Researcher: The target is the HTH-type transcriptional activator HxlR: MTDKEKCELTIETTDGEVCPVRTTQKIFEGKWKLIILYYLSLKSTRFNELQKLIPNISHGVLSLQLKELEKTHMINRKVYNEIPPKVEYSLSETGEKFLPVMNILTDFGKEYIKTHNVKFIKSE

The starting antibody Fv is: VH: QVQLQQPGADLVRPGVSVKLSCKASGYKFTISAINWVKQRPGQGLEWIGMIYIGDDEIRLSQKFKDKATLTVDKSSSTAYMQLSSPTSEDSAVYYCARNLGAADYLDYWGQGTLVTVSA VL: DIVLTQSPASLTVSLGQRATISCRASKSLTNDDQNYLEWYQQKPGQPPKLLIYRGDKLRSGIPARFSGSGSRTDFTLTINPVEADDVATYYCQQDSGSTVTFGGGTKLEIK

Structure prediction before any mutation:
């Protein structure tokens, strides 16, 4: 079955989404997942540090985005058995395999910003 | 593909510090930690410590705090472990192995360096 | 440090039988419903190879006849059926805290 044919299916399978494009779309669903993955591509990062790196994200929204990324196997989470609990996030092996795609997305974004004369708006 | 390259052997005089190298390739070095693991002939695995490449954070086993020093050269994607004041007890194979930050399971290993401390 | 005690130290099985290897931890390795316990295979002259992570998750490329189970302080690696290529030493590892420790190893041999 071709990728086009898989993406034309309207019937859910017992094994989940078979369309490669919709699968990718679901993995990055939401406002923040690509930027979270970008920062985790630099190093493993604690929850509070991620929140500081991403302006205007609430604690609850960041927590939800991270849970969804973990569910799609893009990131690892470690909760240290200490008081207070330390929580760290990093790319998983699947997330690591996505890095070349992240680089292509970044290059496209740079060209788009240049071509359409997009101006930065400081949010802080 | 992910590779961790280690020299196959190093012959060391007692008391003369030795610096072992582990060159990473095939992935983005800074998302990982590099771990060092000791194995004496016919014996089990001992974790020495790890260095998180992205922020240079070091964790060492208590047993090795005064024996091993972990460093990294990010520009060459190379991690180092220095053994101070080697004795015959330090004769072993030393592996480097990586983990991806918040998951300290070791998914890729070097082939190991056999360190022999001559009398 | 968390001590990992593997049993047995060695075992001998016939081809096609089940091999069961135990790892007991001095402290619980379960936190937030995750098990911070790994299994490695090491053949002579080779580095260890990761088989199972987070207690029961099979690494990509590892045959499904390897499985992990357990929680808290008691973990098991099961090889079923045992094949000739499985002659090796098996180690458990924990990563529940800031330091890593290994079990003493279990040597698997075939009759």
């Amino acid at each position: 079955m071709t990728d086009k044919e898989k993406c034309e299916l309207t019937i859910e399978t017992t094994d989940g989404e078979v369309c490669p494009v919709r699968t990718t779309q679901k993995i990055f669903e939401g406002k923040w997942k690509l930027i979270i993955l970008y920062y985790l591509s630099l190093k493993s990062t604690r929850f509070n540090e991620l929140q500081k790196l991403i302006p205007n994200i609430s604690h609850g929204v960041l927590s939800l985005q991270l849970k969804e990324l973990e569910k799609t196997h893009m990131i690892n989470r470690k909760v240290y058995n200490e008081i207070p609990p330390k929580v760290e996030y990093s790319l998983s092996e699947t997330g690591e395999k996505f890095l070349p795609v992240m680089n292509i997305l970044t290059d496209f974004g740079k060209e788009y910003i240049k071509t359409h004369n997009v101006k930065f708006i400081k949010s802080e | 593909q992910v590779q961790l390259q280690q020299p196959g052997a190093d012959l060391v005089r007692p008391g003369v510090s030795v610096k072992l190298s582990c060159k990473a390739s095939g992935y983005k070095f800074t998302i990982s930690a590099i771990n060092w693991v000791k194995q004496r002939p016919g014996q089990g695995l001992e974790w020495i410590g790890m260095i998180y490449i992205g922020d240079d954070e070091i964790r060492l086993s208590q047993k090795f705090k005064d024996k091993a020093t972990l460093t990294v050269d990010k520009s060459s994607s190379t991690a180092y472990m220095q053994l101070s004041s080697p004795t015959s007890e330090d004769s072993a194979v030393y592996y480097c192995a990586r983990n991806l930050g918040a998951a300290d399971y070791l998914d890729y290993w070097g082939q190991g360096t056999l360190v022999t401390v001559s009398a | 440090d968390i001590v990992l005690t593997q049993s047995p130290a060695s075992l001998t099985v016939s081809l096609g039988q089940r091999a069961t290897i135990s790892c007991r931890a001095s402290k619980s390795l379960t936190n937030d419903d995750q098990n911070y316990l790994e299994w490695y295979q090491q053949k002579p002259g080779q580095p260890p190879k990761l088989l199972i992570y987070r207690g029961d998750k099979l690494r990509s490329g590892i045959p499904a006849r390897f499985s992990g189970s357990g929680s808290r302080t008691d973990f098991t690696l099961t090889i079923n059926p045992v094949e000739a290529d499985d002659v090796a030493t098996y180690y458990c590892q924990q990563d529940s805290g800031s330091t890593v420790t290994f079990g003493g190893g279990t040597k698997l041999e075939i009759k």

Modeller: All structures and binding outcomes here are computed, so experiments might show something different.

Researcher: The first round swaps H:Gly101 to Lys, numbering sequentially along each chain, with H: for heavy, L: for light and no prefix for the target. How does predicted affinity change?

Modeller: Predicted affinity rises. In CDR-H3, glycine only grazes Ser44 and Ser90. Lysine packs against Thr45, and its backbone hydrogen-bonds to Ser90 in place of H:Leu100's, while H:Ala102 gains contact with Asn76. The added packing may explain the gain, and this becomes the working design.

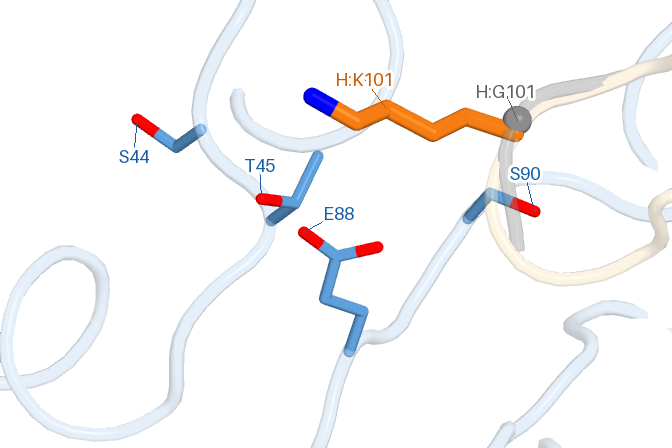
H:Gly101 to Lys near Ser44, Thr45, Glu88 and Ser90, with the old residue gray, the new orange and the target blue. Throughout, dashed lines are the polar contacts of just the one model drawn; only those that persist from model to model count as bonds in the text.

Researcher: What do H:Gly54 to Pro, H:Leu100 to Tyr and H:Leu106 to Phe do to complex formation?

Modeller: It is predicted to be strongly disfavoured. Beforehand, H:Leu100 rests against Ser92, Glu93 and Glu96, H:Gly54 skims Lys43, and H:Leu106 has no lasting target contact. The variant cannot be placed reliably, so its contacts are unknown.

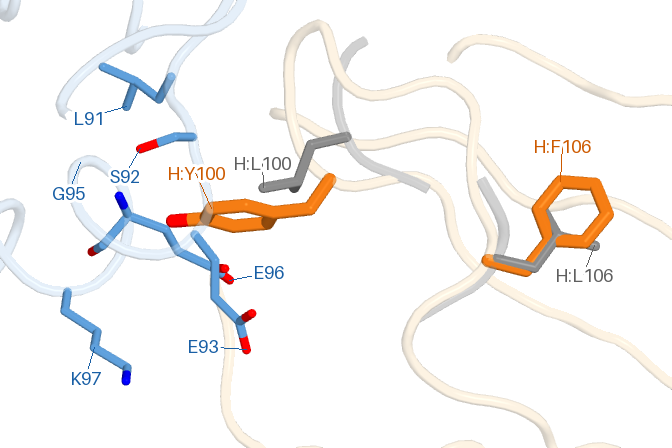
H:Leu100 to Tyr and H:Leu106 to Phe, overlaid on the earlier pose near Ser92, Glu93 and Glu96.

Researcher: Are H:Tyr27 to Asn, H:Arg98 to Leu and L:Asn31 to Lys together a gain or a loss?

Modeller: A large predicted loss, with no trustworthy binding arrangement. Leucine cannot keep H:Arg98's salt bridge to Glu96, which H:Tyr27 also brushes. Lysine may disturb L:Asn31's hydrogen bonds to the Val79 and Tyr80 backbone. Any of these could contribute.

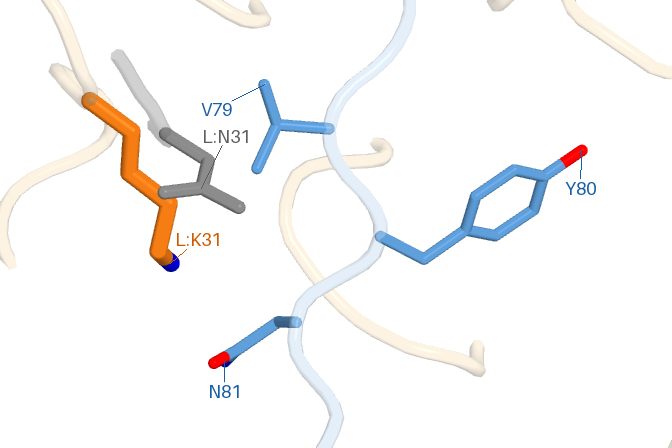
L:Asn31 to Lys beside Val79, Tyr80 and Asn81.

Researcher: Is H:Leu100 to Tyr favourable by itself?

Modeller: No, it is predicted to be very unfavourable, and no dependable pose emerges. In this version of CDR-H3, the larger ring may not fit where leucine meets Ser92, Glu93 and Glu96.

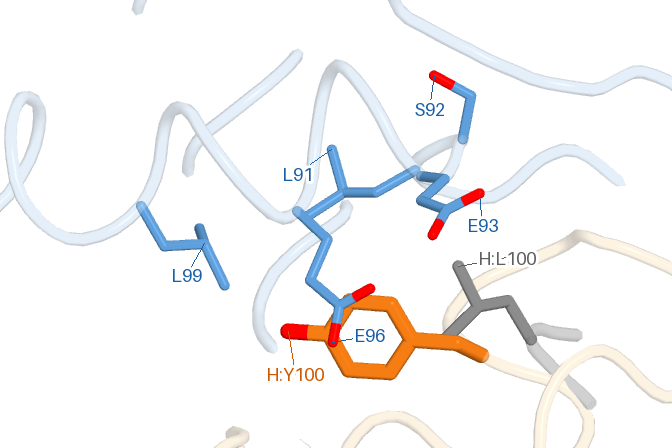
H:Leu100 to Tyr, overlaid on the earlier pose near Ser92, Glu93 and Glu96.

Researcher: How does affinity respond to H:Glu57 to Leu, L:Tyr36 to Ser and L:Ser96 to Gly?

Modeller: Predicted affinity falls sharply, and the pose is uncertain. Removing H:Glu57's charge near Glu88 should ease repulsion. However, serine probably cannot replace L:Tyr36's packing on Lys78 and bond to the Val79 backbone, and flexible glycine could loosen L:Ser96's backbone bond with Asn81.

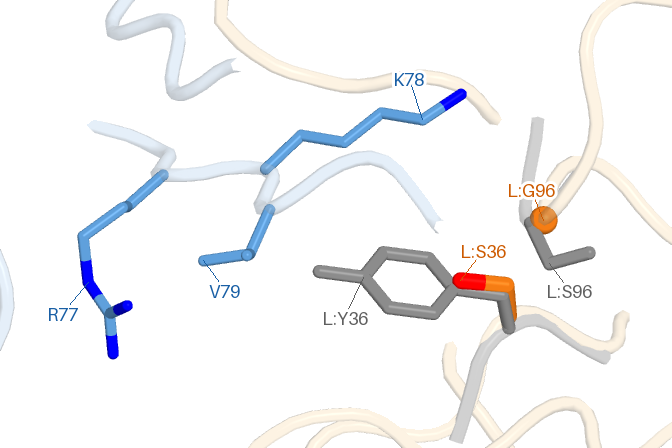
L:Ser96 to Gly and L:Tyr36 to Ser, overlaid on the earlier pose near Arg77, Lys78 and Val79.

Researcher: How do H:Asp104 to Pro, H:Leu106 to Phe and H:Asp107 to Asn affect complex formation?

Modeller: It is predicted to be favoured. H:Asn107 replaces a negative charge beside Glu93 with an amide that packs and hydrogen-bonds there. H:Pro104 trades a salt bridge with Lys78 for packing, while H:Phe106 makes no steady target contact. H:Tyr52 now engages Lys43 and the Ser44 backbone, and H:Lys101 shifts from Thr45 to Ser44. Less repulsion and a stiffer loop are plausible causes, though no swap is isolated. All three enter the working design.

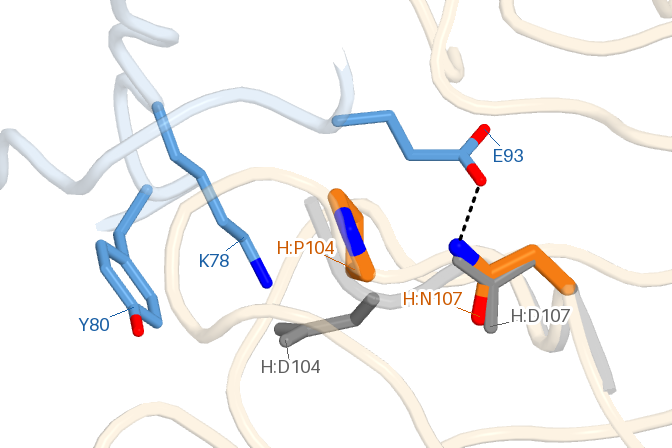
H:Asp104 to Pro and H:Asp107 to Asn with Lys78, Tyr80 and Glu93.

Researcher: Is L:Ser98 to Asp a gain or a loss?

Modeller: Seemingly a wash, by prediction. Serine in CDR-L3 hardly reaches Tyr80. Aspartate forms a salt bridge with Lys86 but also approaches Glu82, so attraction and repulsion may cancel. Serine stays.

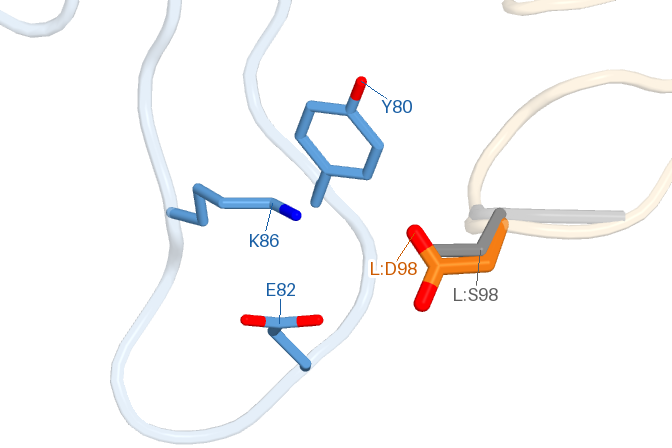
L:Ser98 to Asp near Tyr80, Glu82 and Lys86.

Researcher: Is L:Tyr36 to Leu a favourable swap?

Modeller: No, it is modelled as unfavourable. Leucine still lies against Lys78 but has no hydroxyl for the Val79 backbone. L:Gln34 gains hydrogen bonds to the Arg77 and Val79 backbone, apparently without making up the difference.

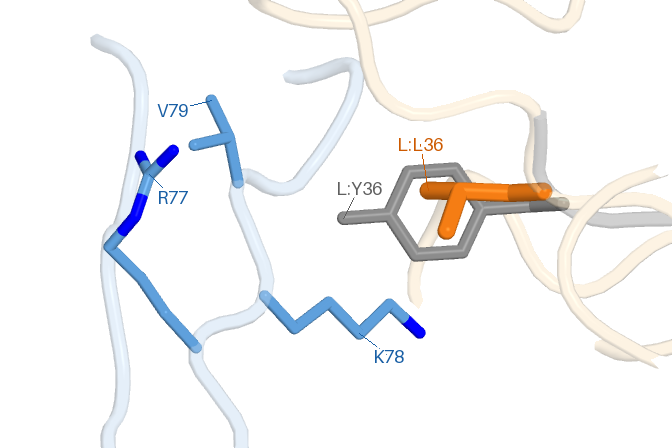
L:Tyr36 to Leu beside Arg77, Lys78 and Val79.

Researcher: What happens to affinity with H:Ile31 to Tyr?

Modeller: Predicted affinity drops steeply. This CDR-H1 tyrosine keeps isoleucine's packing on Ser41 and Glu96 and adds hydrogen bonds to the Leu40 and Leu91 backbone. Elsewhere, H:Tyr52 loses its packing on Lys43, and H:Asn107 on Glu93. The ring may displace neighbouring loops, but the contacts hardly explain so large a drop.

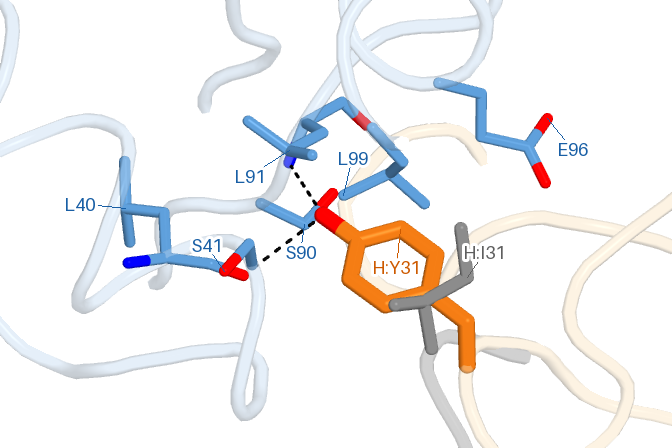
H:Ile31 to Tyr among Leu40, Ser41, Leu91 and Glu96.

Researcher: What does H:Gly54 to Val mean for complex formation?

Modeller: It is predicted to be about unaffected. Valine in CDR-H2 packs against Lys43, which glycine only skims, and H:Asp55 joins it. Yet H:Tyr52 gives up packing there, as does H:Asn107 at Glu93, suggesting an even exchange. Glycine stays.

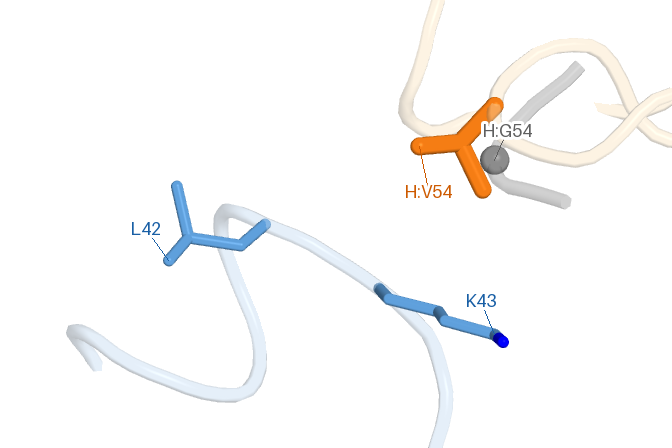
H:Gly54 to Val beside Leu42 and Lys43.

Researcher: Does binding gain or lose from H:Lys101 to Tyr?

Modeller: It is expected to lose. In the working design, lysine packs on Ser44 and forms a salt bridge with Glu88. Tyrosine keeps only the packing, and H:Tyr52 lets go of Lys43 and the Ser44 backbone. The positive charge seems to matter.

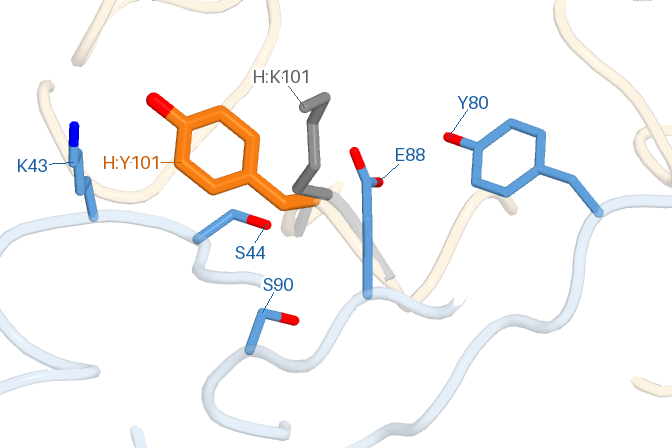
H:Lys101 to Tyr near Lys43, Ser44 and Glu88.

Researcher: Is combining H:Leu100 to Tyr, L:Asp95 to Gly and L:Ser98 to Asp favourable?

Modeller: No, the prediction is unfavourable. H:Tyr100 retains leucine's packing and adds a hydrogen bond to Glu96, L:Gly95 preserves the backbone bond to Lys78, and L:Asp98 again meets both Lys86 and Glu82. The cost may lie along CDR-H3, where H:Ala102 loses packing on Ser90, H:Pro104 leaves Lys78, and H:Asn107 loses its bond to Glu93.

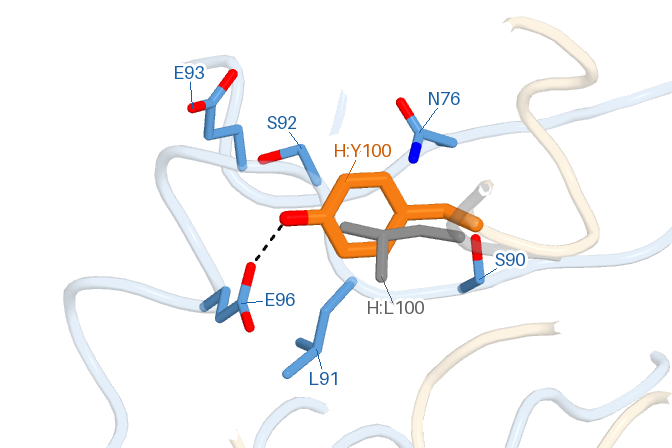
H:Leu100 to Tyr with Ser90, Ser92, Glu93 and Glu96.

Researcher: How does L:Lys27 to Ser change affinity?

Modeller: Predicted affinity holds roughly steady. Lysine just brushes Asn81 and serine has no stable contact, so this CDR-L1 position appears peripheral. The swap is not kept.

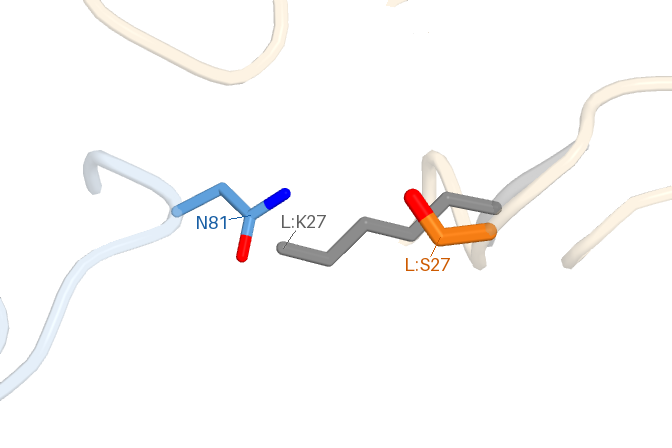
L:Lys27 to Ser near Asn81.

Researcher: How does complex formation fare with H:Lys101 to Ser?

Modeller: It is predicted to be disfavoured. Short, neutral serine scarcely meets Ser44 and Ser90 and cannot form the Glu88 salt bridge. H:Tyr52 again loses its hold, suggesting that lysine also supports this neighbour.

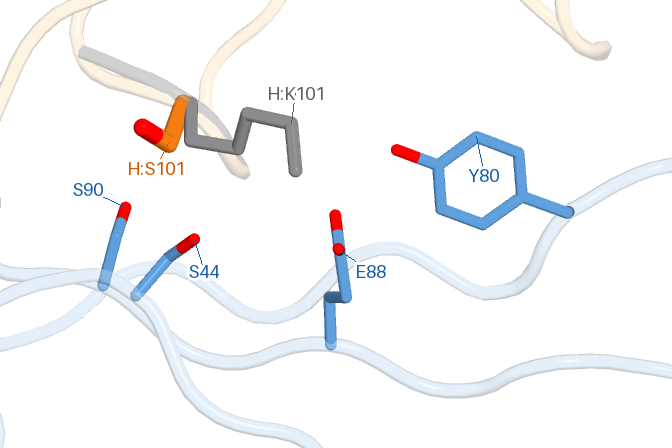
H:Lys101 to Ser near Ser44, Glu88 and Ser90.

Researcher: Is a round of H:Gly54 to Pro, H:Asn99 to Ser and H:Leu100 to Tyr a gain or a loss?

Modeller: Seemingly neither, as modelled. H:Pro54 settles against Lys43, H:Ser99 lacks steady target contact just as asparagine does, and H:Tyr100 packs on Ser92 and Glu93 while hydrogen-bonding to Glu96. H:Lys28 loses packing on Leu99, and H:Asn107 on Glu93. Tyrosine's cost thus appears to depend on its surroundings, though what offsets it here is unclear. The working design is unchanged.

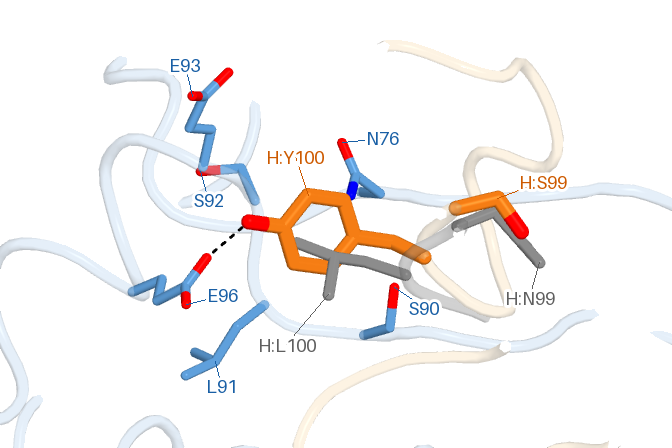
H:Leu100 to Tyr and H:Asn99 to Ser near Ser92, Glu93 and Glu96.

Researcher: Is H:Lys101 to Ala favourable?

Modeller: No, it is computed to be highly unfavourable. Alanine gives up the Glu88 salt bridge and only grazes Ser44 and Ser90, while L:Asn31 loses packing on Asn81. This fits a need for reach and charge, but the contacts do not explain why alanine fares worse than serine.

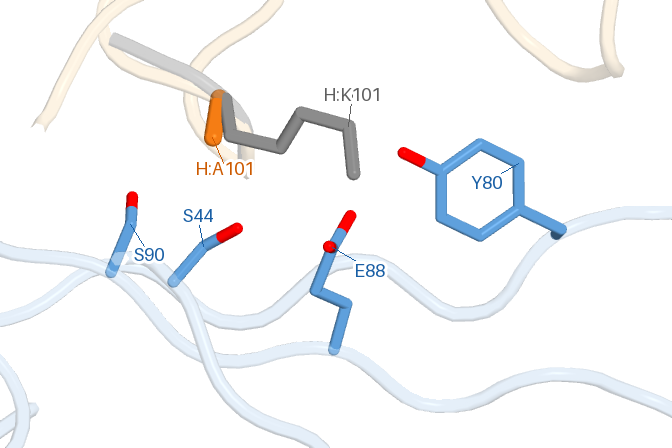
H:Lys101 to Ala near Ser44, Glu88 and Ser90.

Researcher: Where does affinity go with H:Leu100 to Val, H:Tyr105 to Asn and L:Arg54 to Lys?

Modeller: Predicted affinity falls a long way. The shorter valine loses leucine's packing, H:Asn105 loses tyrosine's faint contact with Asn76, and L:Lys54 brushes Asn76 but no longer Arg77. H:Pro104's packing on Lys78 and H:Asn107's bond to Glu93 also go. CDR-H3 may sit less snugly, but no single swap can be blamed.

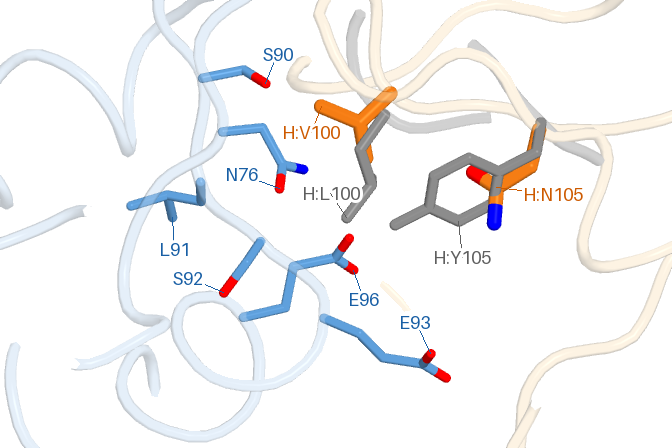
H:Leu100 to Val and H:Tyr105 to Asn with Asn76, Ser92, Glu93 and Glu96.

Researcher: Which design is best overall?

Modeller: The one carrying H:Gly101 to Lys, H:Asp104 to Pro, H:Leu106 to Phe and H:Asp107 to Asn. It is predicted to bind far better than the start, with moderate confidence in its interface. Its sequence is: VH: QVQLQQPGADLVRPGVSVKLSCKASGYKFTISAINWVKQRPGQGLEWIGMIYIGDDEIRLSQKFKDKATLTVDKSSSTAYMQLSSPTSEDSAVYYCARNLKAAPYFNYWGQGTLVTVSA VL: DIVLTQSPASLTVSLGQRATISCRASKSLTNDDQNYLEWYQQKPGQPPKLLIYRGDKLRSGIPARFSGSGSRTDFTLTINPVEADDVATYYCQQDSGSTVTFGGGTKLEIK

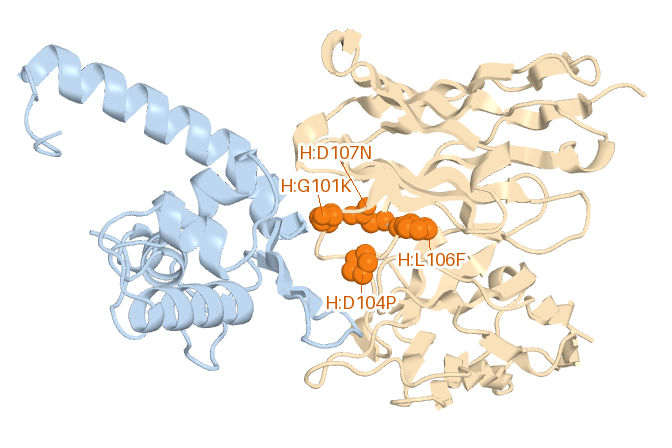
The final complex, with the target pale blue, the binder pale orange and the changed side chains as orange spheres.

Researcher: What does this target want from a binder?

Modeller: The predictions favour a long, positive side chain at H:101, reaching Ser44 and Glu88, and leucine at H:100 against Ser92, Glu93 and Glu96. As a group, they favour proline at H:104 against Lys78, phenylalanine at H:106 and a neutral amide at H:107 beside Glu93. They also prefer isoleucine at H:31 and tyrosine at L:36, which both packs on Lys78 and bonds to the Val79 backbone.

The best model retains salt bridges from H:Arg98 to Glu96 and L:Asp32 to Arg77, plus backbone bonds from H:Ala102 to Ser90 and from CDR-L3 to Lys78 and Asn81, though none is tested alone.

The predictions argue against neutral replacements for H:Lys101, tyrosine at H:31 and shrinking L:Tyr36, and they make resizing H:Leu100 look risky. Extra contacts at H:54 or L:98 bring no clear predicted benefit, so weigh each new contact against those it displaces and the charges nearby.